Design review of a nanobody against Phycicoccus sirohydrochlorin chelatase

Target, sirohydrochlorin chelatase from Phycicoccus (possibly a single domain): MTAAHALVLVAHGTRSPIGRARVRELVDGVRMLAPHRRVLLAHVDVEEPRVGDLLAHEGESADVVPLFLSAGVHVRQDVLDAARDVHGARVLEHLGMRPVITDLLVEAAQTLRGSGPVVLASAGSSNDRARAEVQALGERLAERLGREVMVGFVGGPGPSVEAAIATASAAEGIVTHLLAPGLFADLVAKHAGAQGIPVTAPLLDTDHGRAAVARDIVAHVAAAV

Starting nanobody, numbered sequentially along the chain: QVKLQESGGGLVQPGESLTLSCAVSVRGLFILALGWYRQAPGKQREMVASIWVTGSIDYLDSVKGRFTVSRDNTKNTVKLQMNSLKPEDTAIYYCNALAFNDGYEKEYWGQGTQVTVSS

Backbone model:
């Protein structure tokens, strides 16, 4: 019996009002698909409630879904630490590892014309494993698209978005590896504009993306029982 | 990692000016925005002015034309010039930094400095 289980969606948090709105719209979509669950939104930083505080107040078991594309070990560990002492709390894998994300990126990239190189633009991380996960995603996209895919990061170590564009030698578009609109998406769009090339929307910035992710979250939670 | 230290607050008469300064100490982080927030008694904290890494500057509507935010990269400071001060500007003013950390936003706050405009 899972009727009393909380379903806690954990966003990192953002100052961007539109980014906040898109996450809340995703949460509303999850509520519509799972109307008998207590669906809650919590945050790692920037916004309230914080995941640790929210979980401490629940007092019951919870399924915890990190809404992260590129979470590396440290961010996921912060969520695990918050859940450690909560009876029956379990933390599911973050969104970035889910096939729905690859599928949405492929679909977005297919809106970019031509057959030449594209750039996969990601937020970046100081964590080597997190960056390697994005590189592996770029390789998977290249295979699925039959196009060259160069990975670039908005910040942190590794090739910048600008360097990836230069390496591609004639990038024909940018695929945005970001969940929501906000500053990072604006910086990616600025690079695309500077080169006169198209850029895809953040994954939750479309009705299709929000619906697909909501369905995957509900299916993921149901299968984990 | 990010330390913020405000200075320059105080008591002034209406119409006078103050300059707030914030010393910014950053280690290993990329700063996305620097700015000032304020909180009057019984009210929620509100953005006063922010300088974004893109070069964009946002101001609270009620302070436009009176307040100017600036940053000095050589001294690692952000300043708020407050002209034509009014009693409704009375508040604790907080320096704020938004940093890039592992692909995500992270906020840092100073301890605040009191600005009081006598009635």
């Amino acid at each position: 019996m899972t009727a009393a289980h909380a379903l806690v969606l954990v966003a990192h948090g953002t100052r961007s009002p539109i980014g906040r709105a898109r996450v809340r719209e995703l949460v509303d979509g999850v509520r519509m698909l799972a109307p008998h669950r207590r669906v809650l939104l919590a945050h790692v930083d920037v916004e309230e409630p914080r995941v640790g505080d929210l979980l401490a107040h629940e007092g019951e078991s919870a399924d915890v879904v990190p809404l992260f594309l590129s979470a590396g070990v440290h961010v996921r560990q912060d969520v695990l630490d918050a859940a450690r002492d909560v009876h029956g709390a379990r933390v599911l894998e973050h969104l970035g590892m889910r096939p729905v994300i690859t599928d949405l990126l492929v679909e977005a990239a297919q809106t970019l014309r031509g057959s030449g190189p594209v750039v996969l633009a990601s937020a970046g991380s100081s964590n080597d494993r997190a960056r390697a996960e994005v590189q592996a995603l770029g390789e998977r996209l290249a295979e699925r698209l039959g196009r060259e895919v160069m990975v670039g990061f908005v910040g942190g170590p590794g090739p910048s978005v600008e360097a990836a564009i230069a390496t591609a030698s004639a990038a024909e578009g940018i695929v945005t590896h970001l969940l929501a609109p906000g500053l990072f998406a604006d910086l990616v769009a600025k690079h695309a504009g500077a080169q006169g090339i198209p850029v895809t929307a953040p994954l939750l910035d479309t009705d299709h993306g929000r619906a697909a992710v909501a369905r995957d979250i509900v299916a993921h939670v149901a299968a984990a029982v | 990692q990010v330390k913020l230290q405000e200075s320059g607050g105080g008591l002034v008469q209406p119409g006078e000016s103050l300059t707030l300064s914030c010393a910014v100490s950053v280690r290993g982080l990329f700063i996305l925005a620097l700015g000032w927030y304020r909180q009057a008694p019984g009210k929620q904290r509100e953005m006063v002015a922010s300088i974004w890494v893109t070069g964009s500057i946002d101001y609270l509507d009620s302070v436009k034309g009176r307040f100017t935010v600036s940053r000095d990269n050589t001294k690692n400071t952000v300043k708020l010039q407050m002209n034509s001060l009014k009693p409704e500007d009375t508040a604790i003013y907080y320096c704020n930094a938004l940093a890039f950390n592992d692909g995500y936003e992270k906020e840092y706050w100073g301890q605040g400095t009191q600005v009081t405009v006598s009635s």

All structures and binding outcomes here were computed predictions, and none was tested by experiment.

Design 1. With Glu107 to Asn in CDR3, the binder was predicted to bind about as tightly as the starting sequence. Neither version could be placed reliably on the target, so removing the negative charge could not be tied to any contact. The starting nanobody remained the parent sequence, the best so far and the basis for the next mutation.

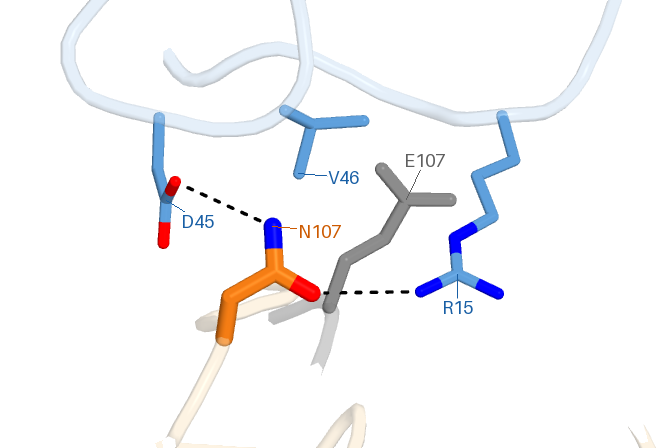
Glu107 to Asn is shown near target Arg15, Asp45 and Val46, with the old side chain in gray, the new one in orange and target residues in blue. Only one of the repeated predictions is pictured each time, with dashes for its possible hydrogen bonds; some don't hold up in repeat predictions, and the text doesn't count them.

Design 2. Taken on its own, Lys106 to His in CDR3 appeared neutral for predicted binding. Unlike the parent sequence, this design settled into a defined position, with the histidine ring against target His12 and a hydrogen bond to target Asp45. These contacts brought no clear advantage, and the mutation was not kept.

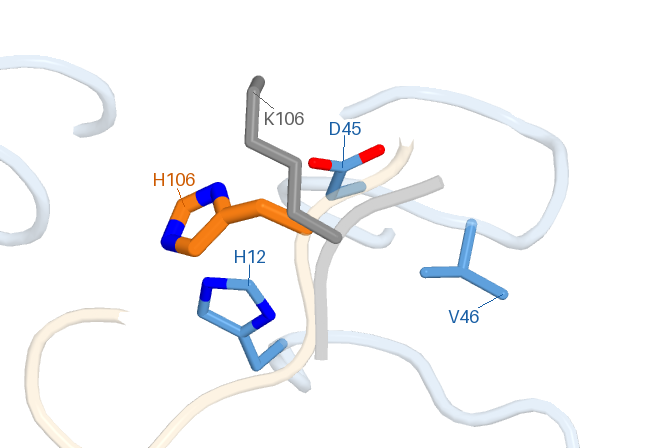
Lys106 to His is shown with target His12, Asp45 and Val46.

Design 3. The Gly103 to Pro mutant in CDR3 looked like a step backward in the predictions. Neither model gave dependable contacts. Proline restricts the backbone and lacks an amide hydrogen, so it may have excluded a loop shape open to glycine. Gly103 stayed.

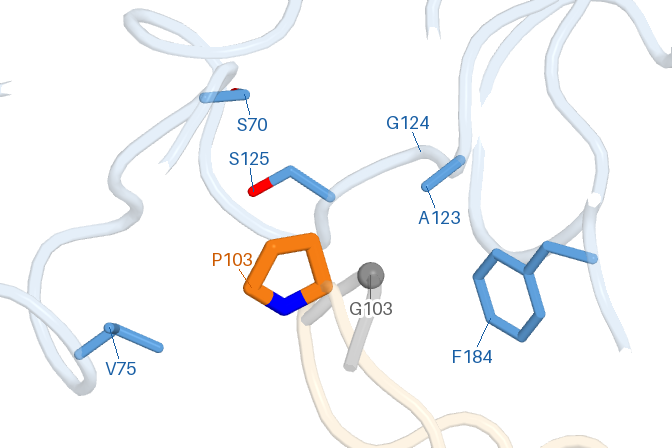
Gly103 to Pro is shown with target Ser70, Ala123, Gly124 and Ser125.

Design 4. The CDR3 variant Asp102 to Thr was predicted to lower affinity. It exchanged a carboxylate for a neutral, branched side chain, but the binder's placement was uncertain before and after, so no contact explained the loss. The parent sequence was unchanged.

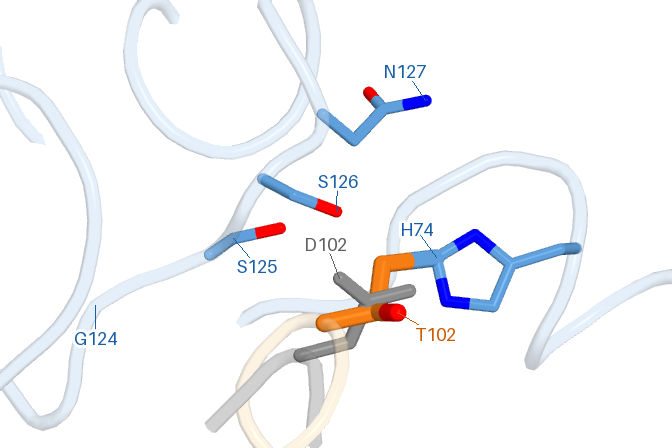
Asp102 to Thr is shown with target His74, Ser125 and Ser126.

Design 5. Asn101 to Tyr in CDR3 seemed to help modelled binding. Where the parent sequence had no reliable placement, this design docked with the tyrosine against target His74. An aromatic ring offers a histidine more packing surface than asparagine does, which may have helped anchor the loop. This became the parent sequence.

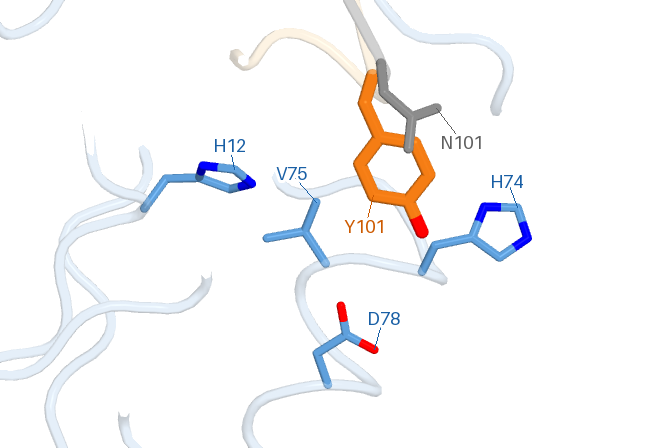
Asn101 to Tyr is shown with target His12, His74, Val75 and Asp78.

Design 6. Under Asn96 to Asp and Tyr104 to Leu, both in CDR3, the interface was predicted to weaken. Binder Asn96 had hydrogen-bonded to target Arg15, while binder Tyr104 had lain against target His12, Phe68 and Val75 and bonded to the backbone of target Ser70. The double mutant lost its defined placement. Aspartate might seem a natural partner for arginine, but its effect could not be separated from the leucine's. Both mutations were dropped.

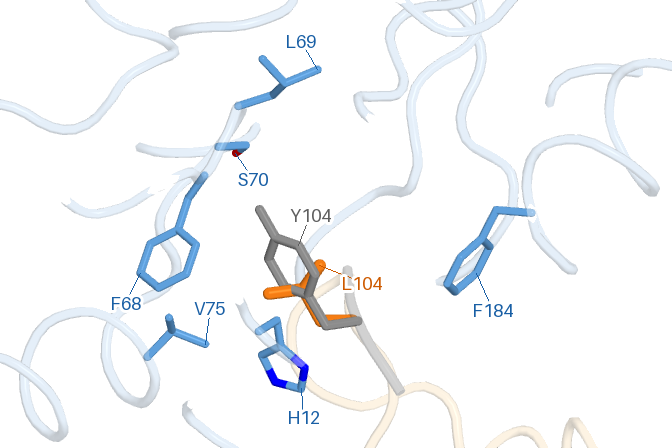
Tyr104 to Leu is shown with target His12, Phe68, Ser70 and Val75.

Design 7. With Asn96 to Ala and Glu105 to Phe in CDR3, the binder was predicted to bind far less tightly. Binder Glu105 had rested on target Thr14, hydrogen-bonding to it and to the backbone of target Arg15, the residue that binder Asn96 also held. Neither new side chain can form such bonds, which may explain why no convincing complex emerged. The share of each mutation was unknown, and neither was kept.

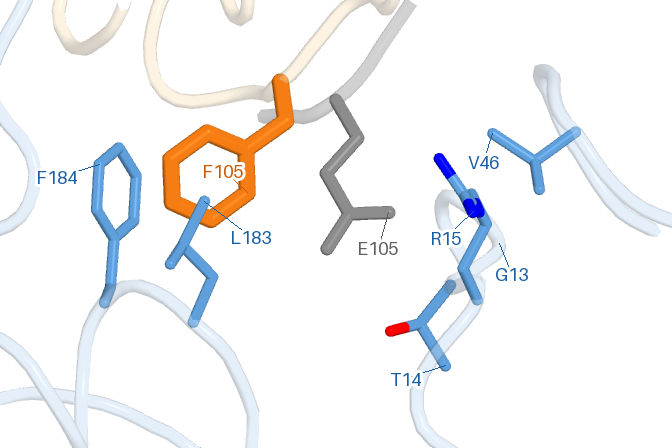
Glu105 to Phe is shown with target Gly13, Thr14, Arg15 and Val46.

Design 8. By itself, Leu32 to Asn in CDR1 appeared to disfavor binding in the model. The leucine had nestled against target Leu183 and Phe184, whereas the mutant could not be positioned with confidence. A polar amide of similar size was probably a poor match for this hydrophobic helical patch. Leu32 was retained.

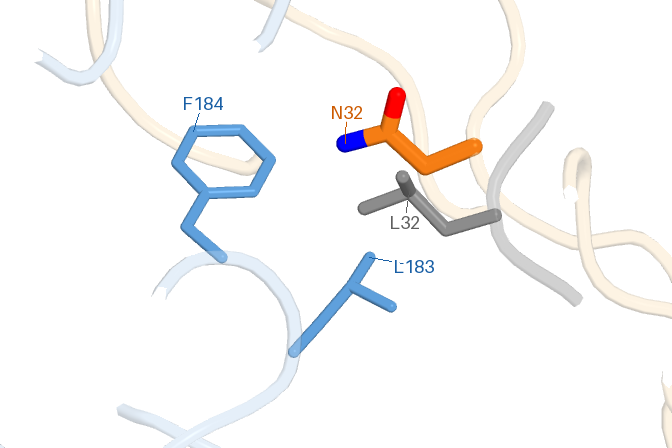
Leu32 to Asn is shown with target Leu183 and Phe184.

Design 9. The CDR3 double mutant Tyr101 to Gln and Asp102 to Trp looked like a setback for predicted binding. Binder Tyr101 had contacted target His74, and binder Asp102 had sat against target Gly72 with a hydrogen bond to target Ser125. The new design had no dependable placement. Losing the tyrosine ring, crowding the target's loops with tryptophan, or both could have been responsible. The parent sequence stood.

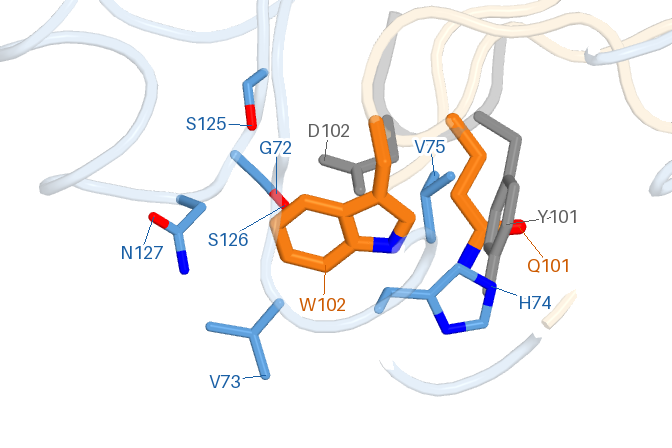
Tyr101 to Gln and Asp102 to Trp are shown with target Gly72, His74, Val75 and Ser125.

Design 10. The variant Tyr104 to Asn was computed to be affinity-lowering. It removed the ring that had met target His12, Phe68 and Val75, along with the bond to the backbone of target Ser70, and left the binder's position uncertain. Asparagine may have put a polar group in partly hydrophobic surroundings with nothing to compensate. It was not carried forward.

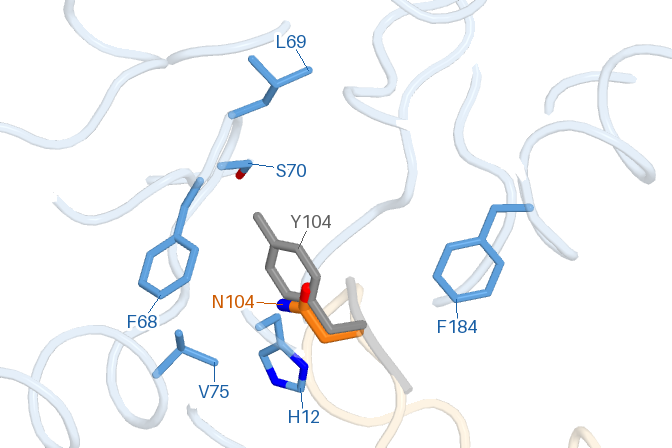
Tyr104 to Asn is shown with target His12, Phe68, Ser70 and Val75.

Design 11. Gly103 to Phe seemed to hurt predicted binding. The glycine had made a backbone-to-backbone hydrogen bond with target Gly124, and no reliable arrangement was found with phenylalanine. Together with the proline result, this suggested that the close approach of the two backbones depended on glycine's small size or flexibility. Gly103 stayed again.

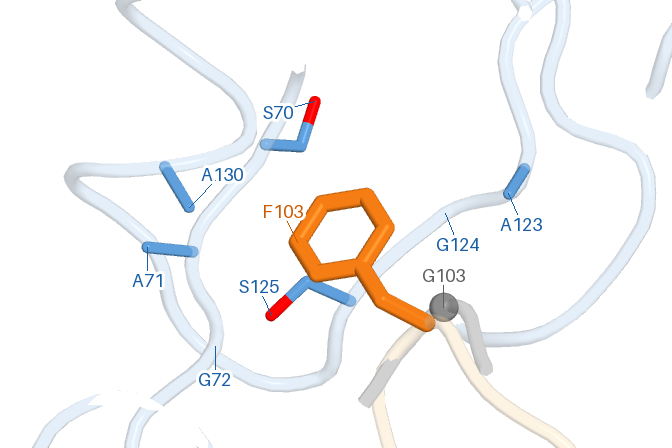
Gly103 to Phe is shown with target Ser70, Gly72, Gly124 and Ser125.

Design 12. Under Trp52 to Tyr in CDR2, the interface was predicted to strengthen. Tryptophan had touched target Arg15 and Leu183, while tyrosine kept only Leu183. Elsewhere, the backbone of binder Thr54 gained a hydrogen bond to target Lys190 and binder Asp102 gained one to target Ser126, although binder Leu32 lost contact with target Leu183. The smaller ring may have let the surrounding loops seat better. This design became the parent sequence.

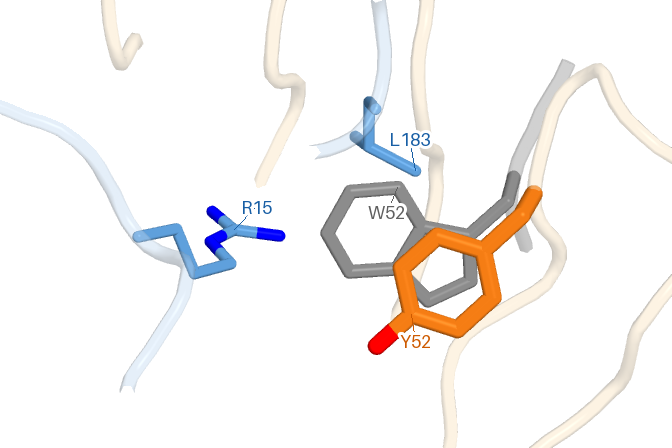
Trp52 to Tyr is shown with target Arg15 and Leu183.

Design 13. With Tyr104 to Gly, the binder was predicted to bind more tightly. Glycine gave up the tyrosine's packing and hydrogen bond and only grazed target His12 and Phe184. However, binder Tyr101 now reached target Val75 and hydrogen-bonded to target Asp78, and binder Asp102 bonded to the backbone of that same valine. Removing the side chain altogether probably gave the loop room or flexibility that asparagine had not. The mutation was carried forward.

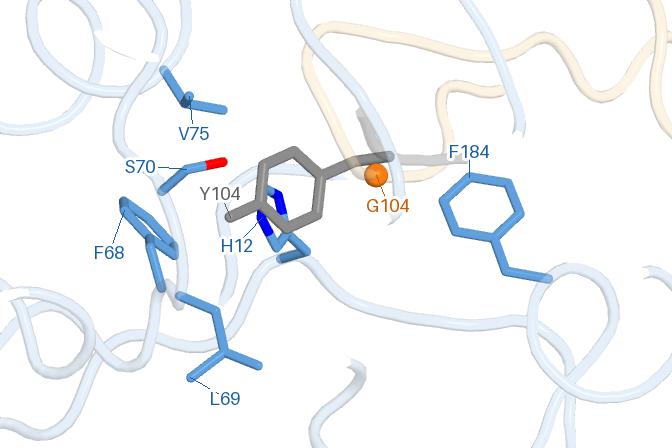
Tyr104 to Gly is shown with target His12, Phe68, Val75 and Phe184.

Design 14. Taken together, Gly103 to Asp and Gly104 to Leu appeared to disfavor predicted binding strongly. Binder Asp103 traded the backbone bond with target Gly124 for one to target His12 and pressed against target Ser70 and Ser125. Binder Leu104 met target His12, Val44 and Val75. Despite these additions, binder Tyr101 and Asp102 lost the contacts gained in design 13, suggesting that the added bulk displaced more valuable interactions. Both glycines were kept.

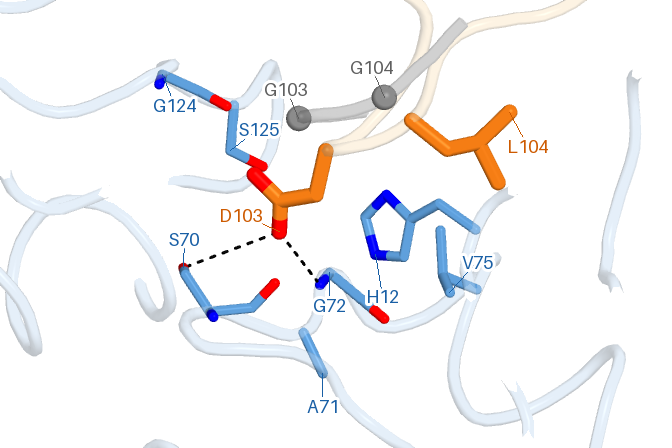
Gly103 to Asp and Gly104 to Leu are shown with target His12, Ser70, Val75, Gly124 and Ser125.

Design 15. The CDR3 double mutant Phe100 to Met and Glu105 to Ser looked like an improvement in predicted binding. Methionine kept the phenylalanine's contacts with target Gly124, Gly155 and Phe184, and exchanged target Ala123 for Ser125. Serine gave up the glutamate's hydrogen bonds to target Thr14 and Arg15 and merely brushed target His12, Gly13, Asp45 and Val46. Binder Phe30 gained contact with target Gly155, as did binder Tyr101 with target Val44. A flexible side chain and a smaller one may have allowed a closer fit, though neither could be credited alone. Both entered the parent sequence.

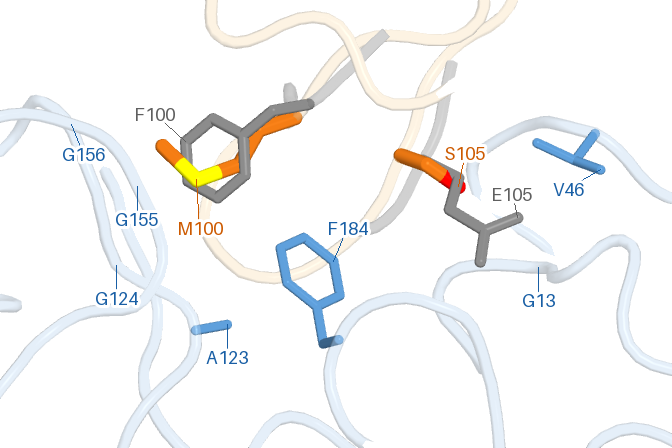
Phe100 to Met and Glu105 to Ser are shown with target Gly13, Val46, Gly124, Gly155 and Phe184.

Design 16. The variant Asn96 to Gln was predicted to lower affinity sharply. Asparagine had hydrogen-bonded to target Arg15, but glutamine found no consistent partner, and binder framework residue Tyr37 also lost its bond to that arginine. Binder Phe30 shifted from target Val154 to Gly156, and binder Val53 left target Leu187. New contacts from binder Leu32 to target Leu183 and binder Ser56 to target Lys190 did not compensate. One extra methylene apparently upset the geometry around the arginine, and Asn96 was retained.

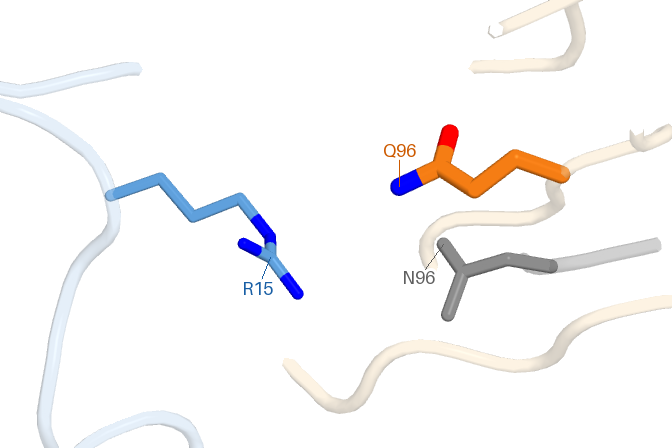
Asn96 to Gln is shown with target Arg15.

Design 17. Met100 to Thr seemed to hurt modelled binding. Threonine still touched target Phe184 but lost target Gly124, Ser125 and Gly155, while binder Phe30 lost target Val154. The short, branched side chain probably could not span a space that both methionine and phenylalanine had bridged. The mutation was dropped.

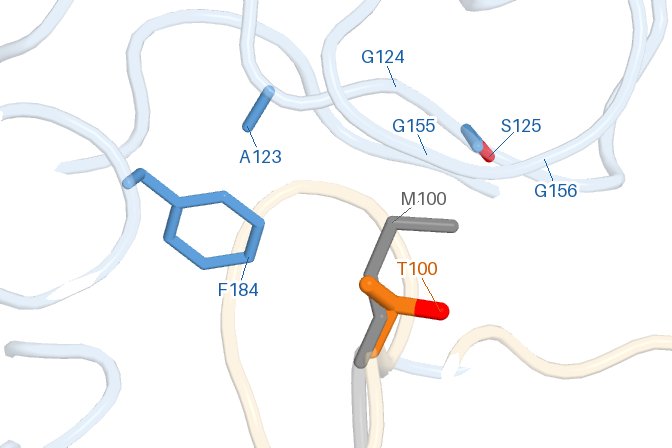
Met100 to Thr is shown with target Gly124, Ser125, Gly155 and Phe184.

The best overall was design 15, which had a confidently modelled interface and was predicted to bind far better than the start. It carried Trp52 to Tyr, Phe100 to Met, Asn101 to Tyr, Tyr104 to Gly and Glu105 to Ser.

Final sequence: QVKLQESGGGLVQPGESLTLSCAVSVRGLFILALGWYRQAPGKQREMVASIYVTGSIDYLDSVKGRFTVSRDNTKNTVKLQMNSLKPEDTAIYYCNALAMYDGGSKEYWGQGTQVTVSS

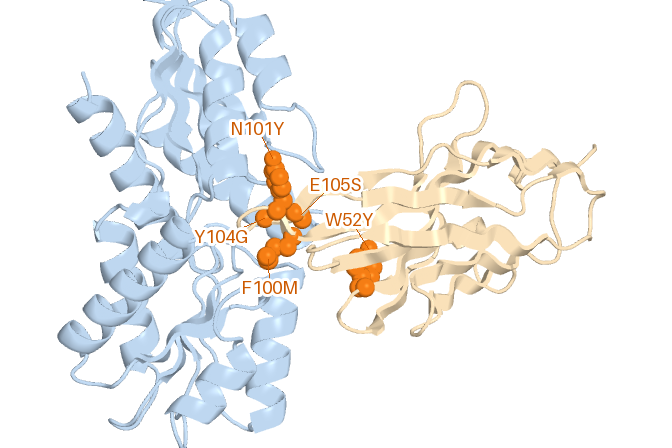
The final complex is shown with the target in pale blue, the binder in pale orange and the side chains that differ from the start as orange spheres.

The predictions favored an interface carried mainly by CDR3. Binder position 100 suited a long hydrophobic side chain reaching from target Phe184 to Gly124 and Gly155. Binder position 101 suited tyrosine, with its ring against target His74 and Val75 and a hydrogen bond to target Asp78. Aspartate at binder position 102 bonded to target Ser125 and the backbone of target His74 and Val75. Glycine was preferred at binder positions 103 and 104, and serine was accommodated at 105 alongside Met100.

Two further patches supported that loop. Target Arg15 was held by hydrogen bonds from binder Asn96 and Tyr37, packing from binder Leu98 and a salt bridge from binder Glu107, whose replacement had made little difference in the starting sequence. The target's helical Leu183, Phe184 and Leu187 were covered by binder Phe30, Leu32, Tyr52, Val53 and Thr54, with tyrosine preferred to tryptophan at 52. For the binder, the predictions argued against a polar residue at 32, a short one at 100, proline or bulk at 103, and replacing Asp102 or Asn96, the latter even with something as similar as glutamine.